A surface that mixes aromatic and aliphatic side chains with many acidic ones poses a chemical problem: a binder must cover the oily patches while leaving nearby charges either paired or exposed to water. The target here, a HEPN AbiU2-like domain-containing protein from Vibrionaceae, has such a surface.

Target sequence: MDHRELTGRFSTLNKFFKSYFGYLALVDYCSEIDQSYLGLHPYTHINNTLLCDATIQWCKLFGTDSESTHWKKLVVDHEDFRRFLFQKTTHNQSEFRKYQLSMLEFRDKWVAHYESSFPHGSIPEFELALNSALALQDYLQMNKPEGYDYSGVVSVEGFGRSFGMALLDPLKHAIKT

The starting design is a helical minibinder of 76 residues: MLNFWLSNLFDRLMDKLNSVKRKNKKKGSDKEKLEKIKKKRKKLRKKFKSKKFNEKELKKIAKELQKLIQALRKLR

Predicted starting complex, target first:
């Protein structure tokens, strides 16, 4: 397991977690605000951008096998990781494959479509993206080579939510005044 | 820009469900109430996925999701 490639996967995972937990923090706060309030407009854009980035980062790891950052190009025992992944996420191979295809379709539609298209049921549920990313992080930590030293791996829920909360400070101030 | 606000509410509800499960979910009646909310969310998501909706129909789904979020807040 190459150290540079492993660090690349942890960096991609950290970007996913930061974007997705930032997204969740924004959604949690902004959903309580009157949706006609014009001060929400920048936060709607930021929120959509964070979800888009989370999708892109996830697809770099779990998308097509041609991705240079795909988990298969780093993990030695593919079947061992699949067993771990399916146990941790409580999904089987068929369910995960369908989910993978839905995430790839969402990525492609987000990049390829003009604005104002509303892809209702084509927006995937991100809980499996989160849980599979957590599973990959755990697996790579458990299987890292001796002498691997990368301080950039962070328990990321707190950091991502704090990032989202910091983005909200101007909005919180504006509403209180 | 894509309108994700309804999908956002589904994600928010699931995040809240996971948070409540991690905290104080030991009581049997709370566990049953949580599963009932989770089942209702799943039914609404299936309906949302299967149809294109006009704005009026989307607002109805959003109201149902907000009711589930409020029901979840009452659990301890």
């Amino acid at each position: 397991m190459d150290h540079r490639e492993l660090t690349g996967r942890f960096s991609t995972l950290n970007k996913f977690f930061k974007s997705y937990f930032g997204y969740l923090a924004l959604v949690d706060y902004c959903s309580e605000i009157d949706q006609s309030y014009l001060g929400l407009h920048p936060y709607t854009h930021i929120n959509n951008t964070l979800l888009c980035d989370a999708t892109i980062q996830w697809c770099k790891l779990f998308g097509t096998d041609s991705e240079s950052t795909h988990w298969k190009k780093l993990v030695v025992d593919h079947e061992d990781f699949r067993r771990f992944l399916f146990q941790k996420t409580t999904h089987n191979q068929s369910e995960f494959r369908k989910y993978q295809l839905s995430m790839l379709e969402f990525r492609d539609k987000w990049v390829a479509h003009y604005e104002s298209s509303f892809p209702h049921g084509s927006i995937p549920e991100f809980e499996l993206a989160l849980n599979s990313a957590l599973a990959l992080q755990d697996y790579l930590q458990m299987n890292k080579p001796e002498g691997y030293d990368y301080s950039g791996v962070v328990s990321v829920e707190g950091f991502g939510r704090s990032f989202g909360m910091a983005l909200l400070d101007p909005l919180k101030h504006a509403i209180k005044t | 820009m894509l309108n994700f606000w309804l999908s956002n509410l589904f994600d928010r509800l699931m995040d809240k469900l996971n948070s409540v499960k991690r905290k104080n979910k030991k009581k049997g009646s709370d566990k049953e109430k949580l599963e009932k909310i989770k089942k209702k969310r799943k039914k609404l998501r299936k309906k949302f996925k299967s149809k294109k909706f006009n704005e009026k129909e989307l607002k109805k789904i959003a109201k149902e999701l907000q009711k589930l979020i409020q029901a979840l807040r009452k659990l301890r």

All complexes here are computer models, so structures and binding outcomes are predicted rather than measured. Each candidate adds binder mutations to the baseline, the best design so far.

## Candidate 1

What do R12Q and N18Q do in the binder's first helix?

They bring a large predicted loss. R12 lies against target V27, D28 and S31 and forms salt bridges with D28 and E32, while N18 hydrogen-bonds to target E127. The candidate cannot be placed reliably. Losing the charge may matter, but either mutation could be responsible.

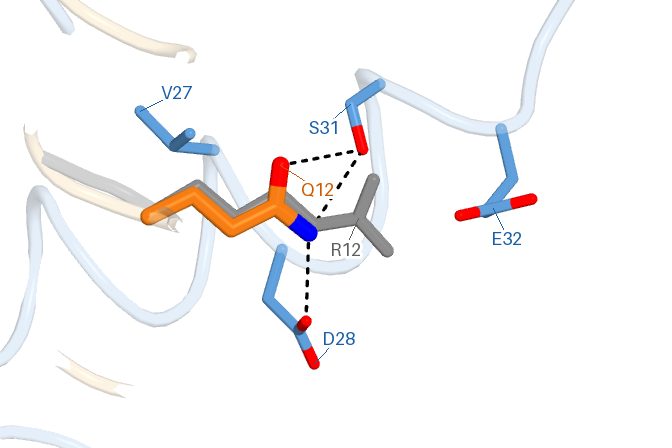
R12Q beside target V27, D28, S31 and E32, with the old side chain gray, the new one orange and target residues blue. The close-ups each come from a single predicted structure, whose polar contacts are dashed; the description keeps to bonds found in a majority of the models.

## Candidate 2

How does L9F, in the same helix, fare?

Predicted binding is greatly reduced. L9 only grazes target S31, and with phenylalanine no dependable binding arrangement emerges. The ring may be too bulky here, though so faint a contact explains little.

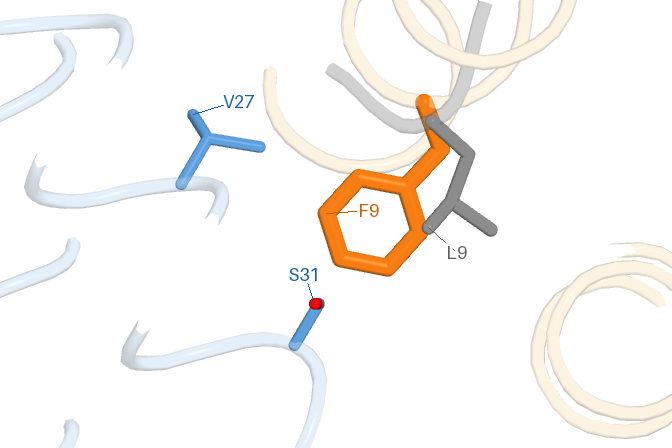
L9F near target V27 and S31.

## Candidate 3

What follows from pairing L2F with F4S?

The pair is predicted to be strongly deleterious. L2 has no lasting contact, but F4 nestles among target N48, F106, W110 and I123. The candidate's placement is uncertain, plausibly because serine cannot fill that largely hydrophobic pocket, although L2F may contribute.

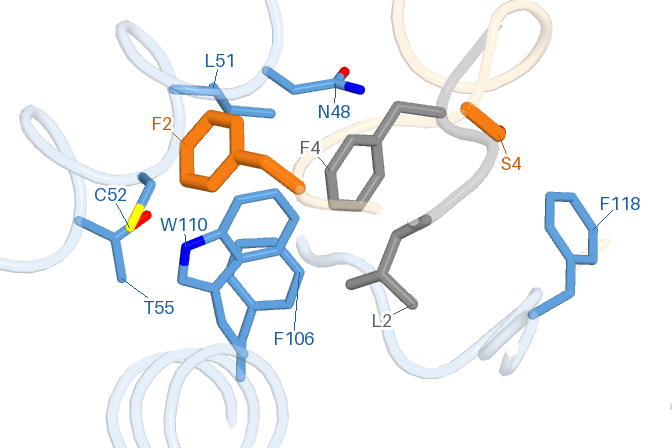
F4S and L2F laid onto the baseline pose, with target residues including N48, F106 and W110.

## Candidate 4

And M1A with F4Y?

This candidate comes out far behind in the prediction. M1 merely brushes target N48 and S116, whereas F4 occupies the pocket, and the altered binder finds no convincing position. Tyrosine's hydroxyl may be costly to bury, but its effect cannot be separated from that of M1A.

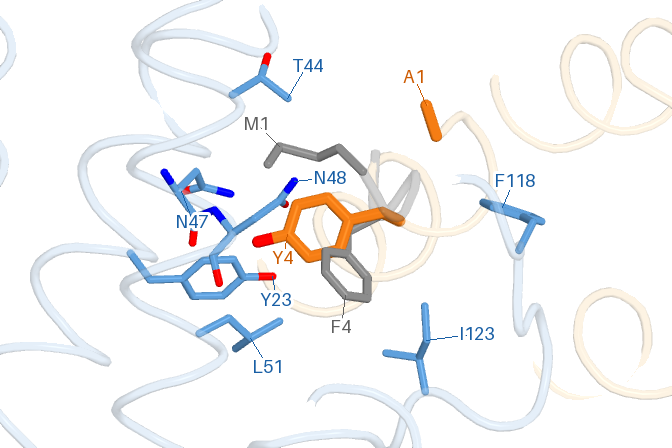
F4Y and M1A laid onto the baseline pose, with target residues including N48, L51 and I123.

## Candidate 5

What happens with R12Y alone?

A large loss is predicted. Tyrosine cannot reproduce arginine's salt bridges to target D28 and E32, and the model offers no trustworthy new contacts. Perhaps the broad, rigid ring fits too poorly beside target V27 to compensate.

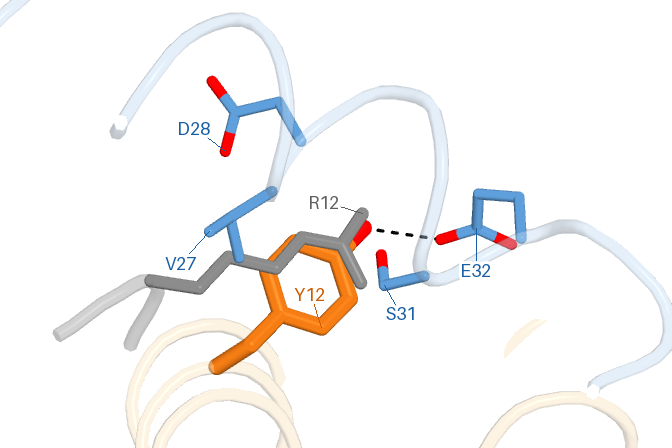
R12Y with target V27, D28, S31 and E32.

## Candidate 6

How do the loop mutations M1S and K51G compare with the baseline?

They fall far behind in the prediction. M1 lightly touches target N48 and S116, and K51 skims target H120. These marginal contacts do not explain why the candidate lacks a reliable pose, though glycine might loosen its loop.

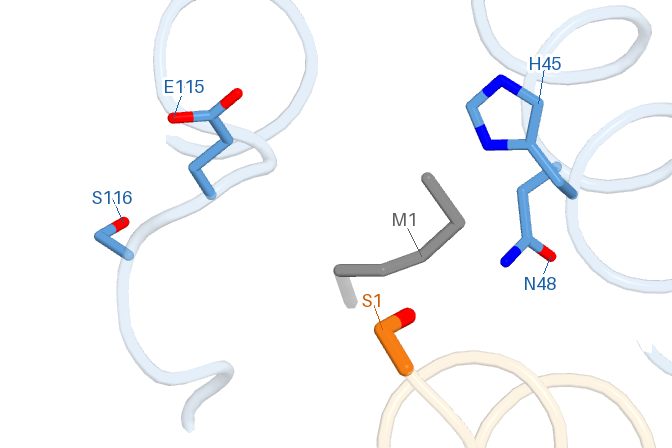
M1S near target H45, N48, E115 and S116.

## Candidate 7

What does N3V do early in the first helix?

It is predicted to be roughly neutral, and the starting design remains the baseline. N3 grazes target F118 and I123, while valine rests against target H120, an exchange that seems to add little.

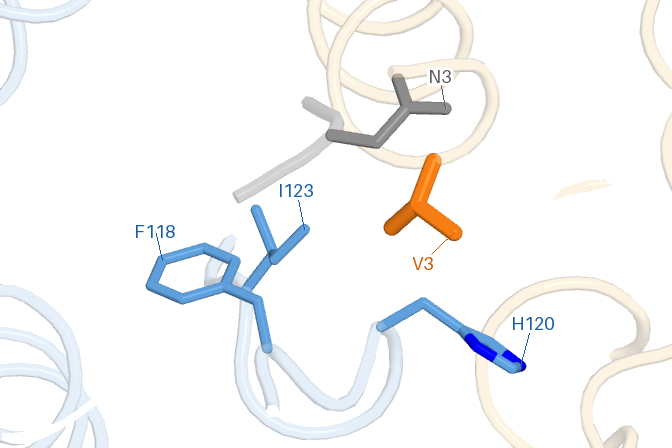
N3V with target F118, H120 and I123, the old binder laid onto the new pose.

## Candidate 8

What is the effect of R12L?

It gives a large predicted gain and becomes the baseline. Leucine keeps the packing against target V27 and D28 but gives up the salt bridges and a hydrogen bond to the D28 backbone. Binder W5 now settles against target V27, C30 and S31.

Charge at position 12 therefore appears dispensable. A compact hydrophobic side chain may suit this patch and let W5 close in, as tyrosine or polar glutamine may not.

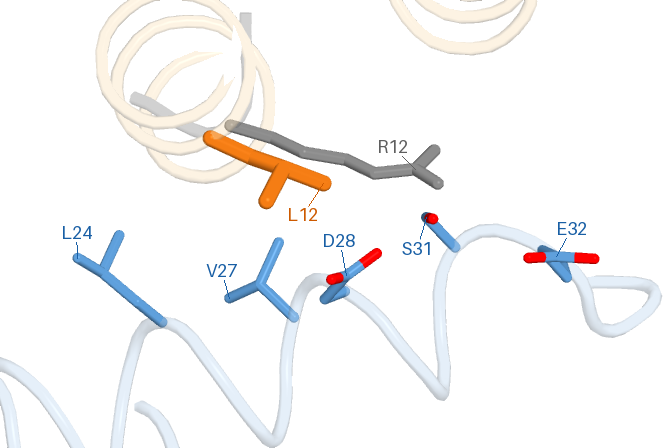
R12L among target L24, V27, D28, S31 and E32.

## Candidate 9

Does Q66K, in the third helix, make a difference?

Predicted binding is essentially unchanged, and the mutation is set aside. Glutamine's hydrogen bond to the backbone of target S31 gives way to glancing contact with S31 and Q35, suggesting that this baseline can spare the bond.

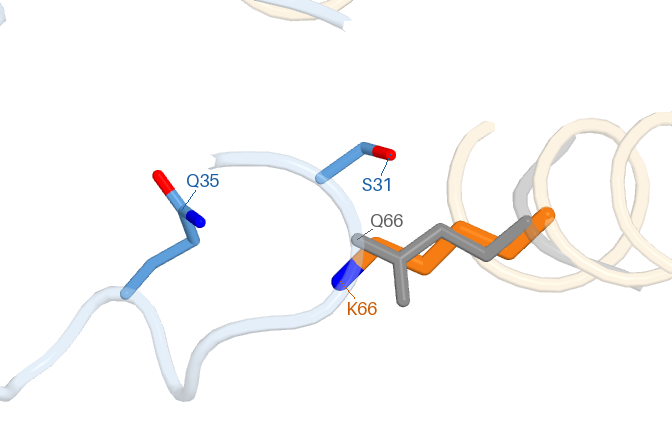
Q66K beside target S31 and Q35.

## Candidate 10

Where do N8D and K51L lead?

They lead to a large predicted loss. N8 hydrogen-bonds to target Y23 and lies against Y23 and V27, while K51 has no persistent contact in this baseline. No reliable complex emerges. A partly buried negative charge on an acidic surface is a plausible cause, but N8D is not tested alone.

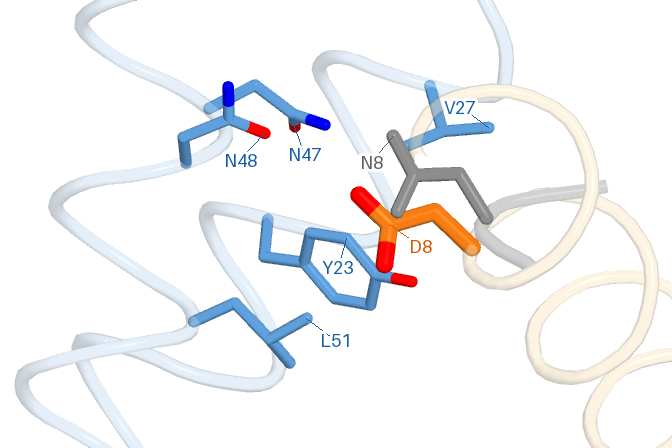
N8D laid onto the baseline pose, with target residues including Y23, V27 and N48.

## Candidate 11

How does L9F behave with L12 in place?

Predicted binding is reduced. Where leucine skims target V27 and S31, phenylalanine presses on them, and the binder shifts. Binder F48 gains contact with target G121, but F4 loses target F106 and W5 loses target S31 and Q35. The added bulk seems to unseat more useful packing.

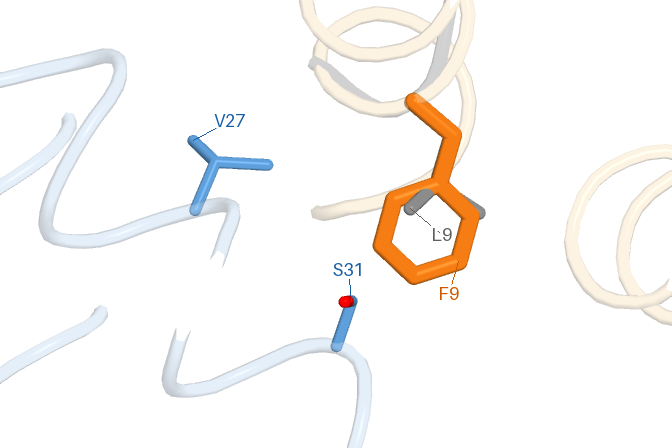
L9F beside target V27 and S31.

## Candidate 12

What comes of N18R together with F53I?

The pair is predicted to be beneficial and is carried forward. N18's hydrogen bond to target E127 gives way to light arginine contact with E127 and L130. In the loop, I53 packs against target H120, which F53 no longer steadily touches in the L12 baseline.

Binder R45 also gains a hydrogen bond to the backbone of target G121, and binder F48 packs there too. A closer fit to this target loop may explain the gain, though neither mutation can be credited alone.

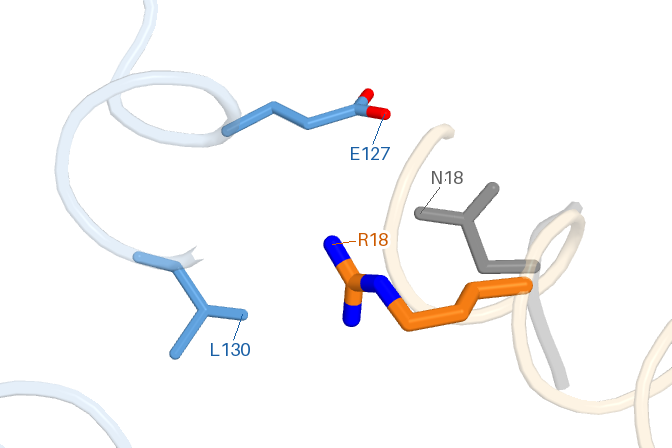
N18R near target E127 and L130.

## Candidate 13

What does Q66K do on this baseline?

Here it is predicted to be strongly deleterious. The hydrogen bond to target S31 is replaced by salt bridges to target D28 and E32 and a bond to the D28 backbone, but the binder sits differently. Attractive local pairings may come at the expense of the overall fit, and a mutation's effect can depend on its background.

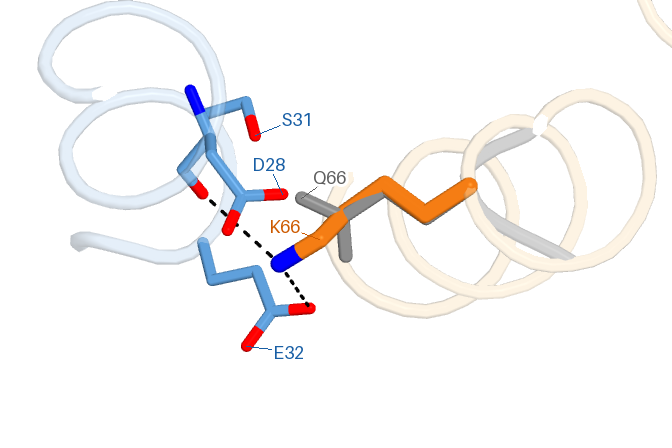
Q66K with target D28, S31 and E32, the old binder laid onto the new pose.

## Candidate 14

What if F4D and D15F swap a ring and a charge?

Predicted binding is sharply reduced. D4 scarcely reaches target W110 and I123 in the pocket that F4 fills. F15 lies against target F21 and L24 but forfeits D15's salt bridge to target R161, and binder Q66 loses its bond to target S31. Both mutations could contribute.

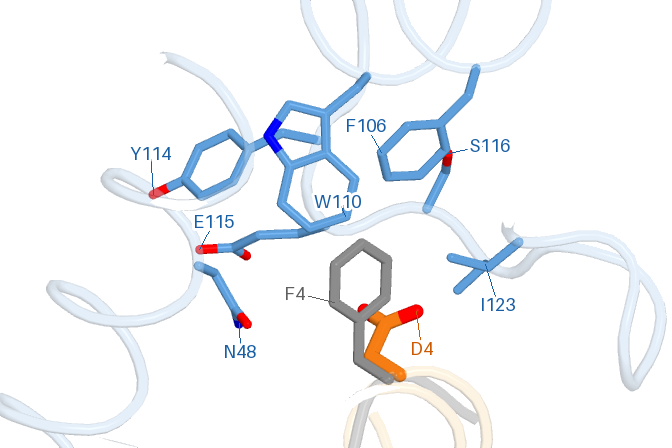
F4D with target residues including N48, F106, W110 and I123.

## Candidate 15

How do L9I and R41N fare together?

They come out far behind in the prediction. Isoleucine, like leucine, only brushes target V27 and S31, while N41 in the second helix loses arginine's salt bridge to target E125. Binder W5 trades its packing on target V27, C30 and S31 for a hydrogen bond to Q35. New contacts from binder F48 and K49 to target H120 and E125 apparently cannot compensate, and each mutation's share is unclear.

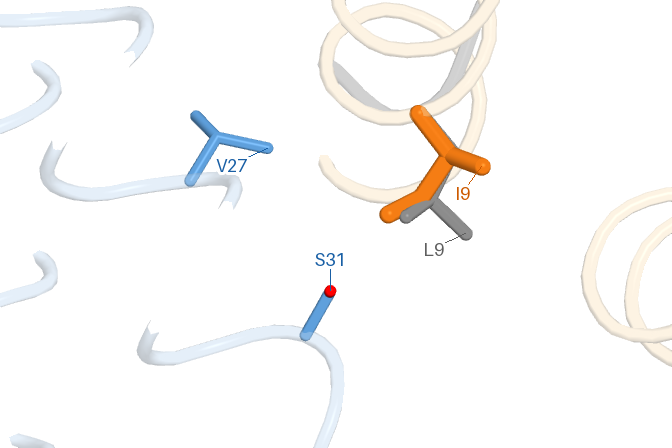
L9I near target V27 and S31.

## Candidate 16

What changes with N8H and L13I?

Predicted binding is about the same, so the baseline stays. Histidine preserves asparagine's hydrogen bond to target Y23 and its packing on Y23 and V27, and adds a bond to target N48 without evident benefit. Position 13 makes no steady contact either way.

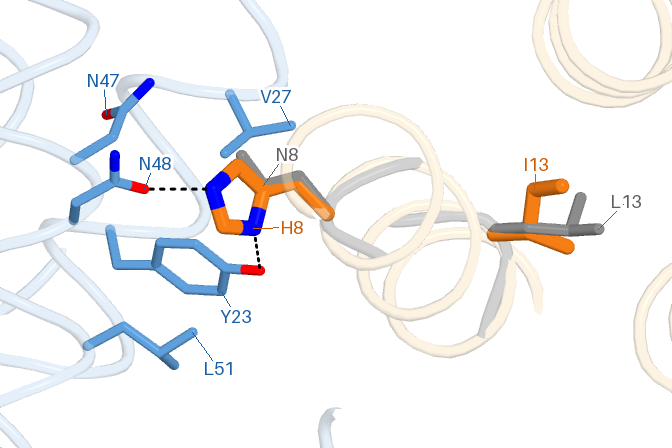
N8H and L13I with target residues including Y23, V27 and N48.

## What this target asks of a binder

The best design is candidate 12, which carries R12L, N18R and F53I and shows a large predicted gain over the start, with a confidently modelled interface: MLNFWLSNLFDLLMDKLRSVKRKNKKKGSDKEKLEKIKKKRKKLRKKFKSKKINEKELKKIAKELQKLIQALRKLR

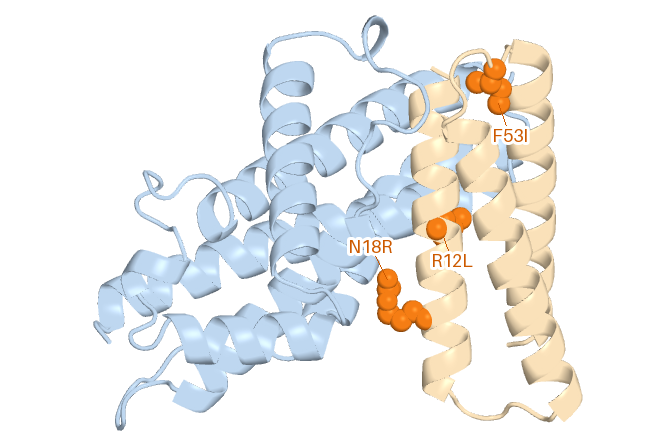
The final complex, with the target pale blue, the binder pale orange and the side chains changed by R12L, N18R and F53I as orange spheres.

The predictions favor a hydrophobic center on the binder's first helix: F4 in the pocket by target F106, W110 and I123, W5 against target V27, C30 and S31, and a compact aliphatic residue at position 12. Position 8 suits a side chain that hydrogen-bonds to target Y23, such as asparagine or histidine.

Around this center, the favored design pairs binder D15 with target R161, K16 and R73 with target D28, R22 with target E157, and R41 and R45 with target E125. Binder F48 and I53 cover target H120. Most of these contacts are not tested individually.

The predictions disfavor phenylalanine at binder position 9, tyrosine at 12 and, in the final background, lysine at 66. Paired mutations also caution against replacing F4, making position 8 acidic or removing the charge at 15 or 41. Above all, they favor keeping F4 and W5 seated over adding contacts elsewhere.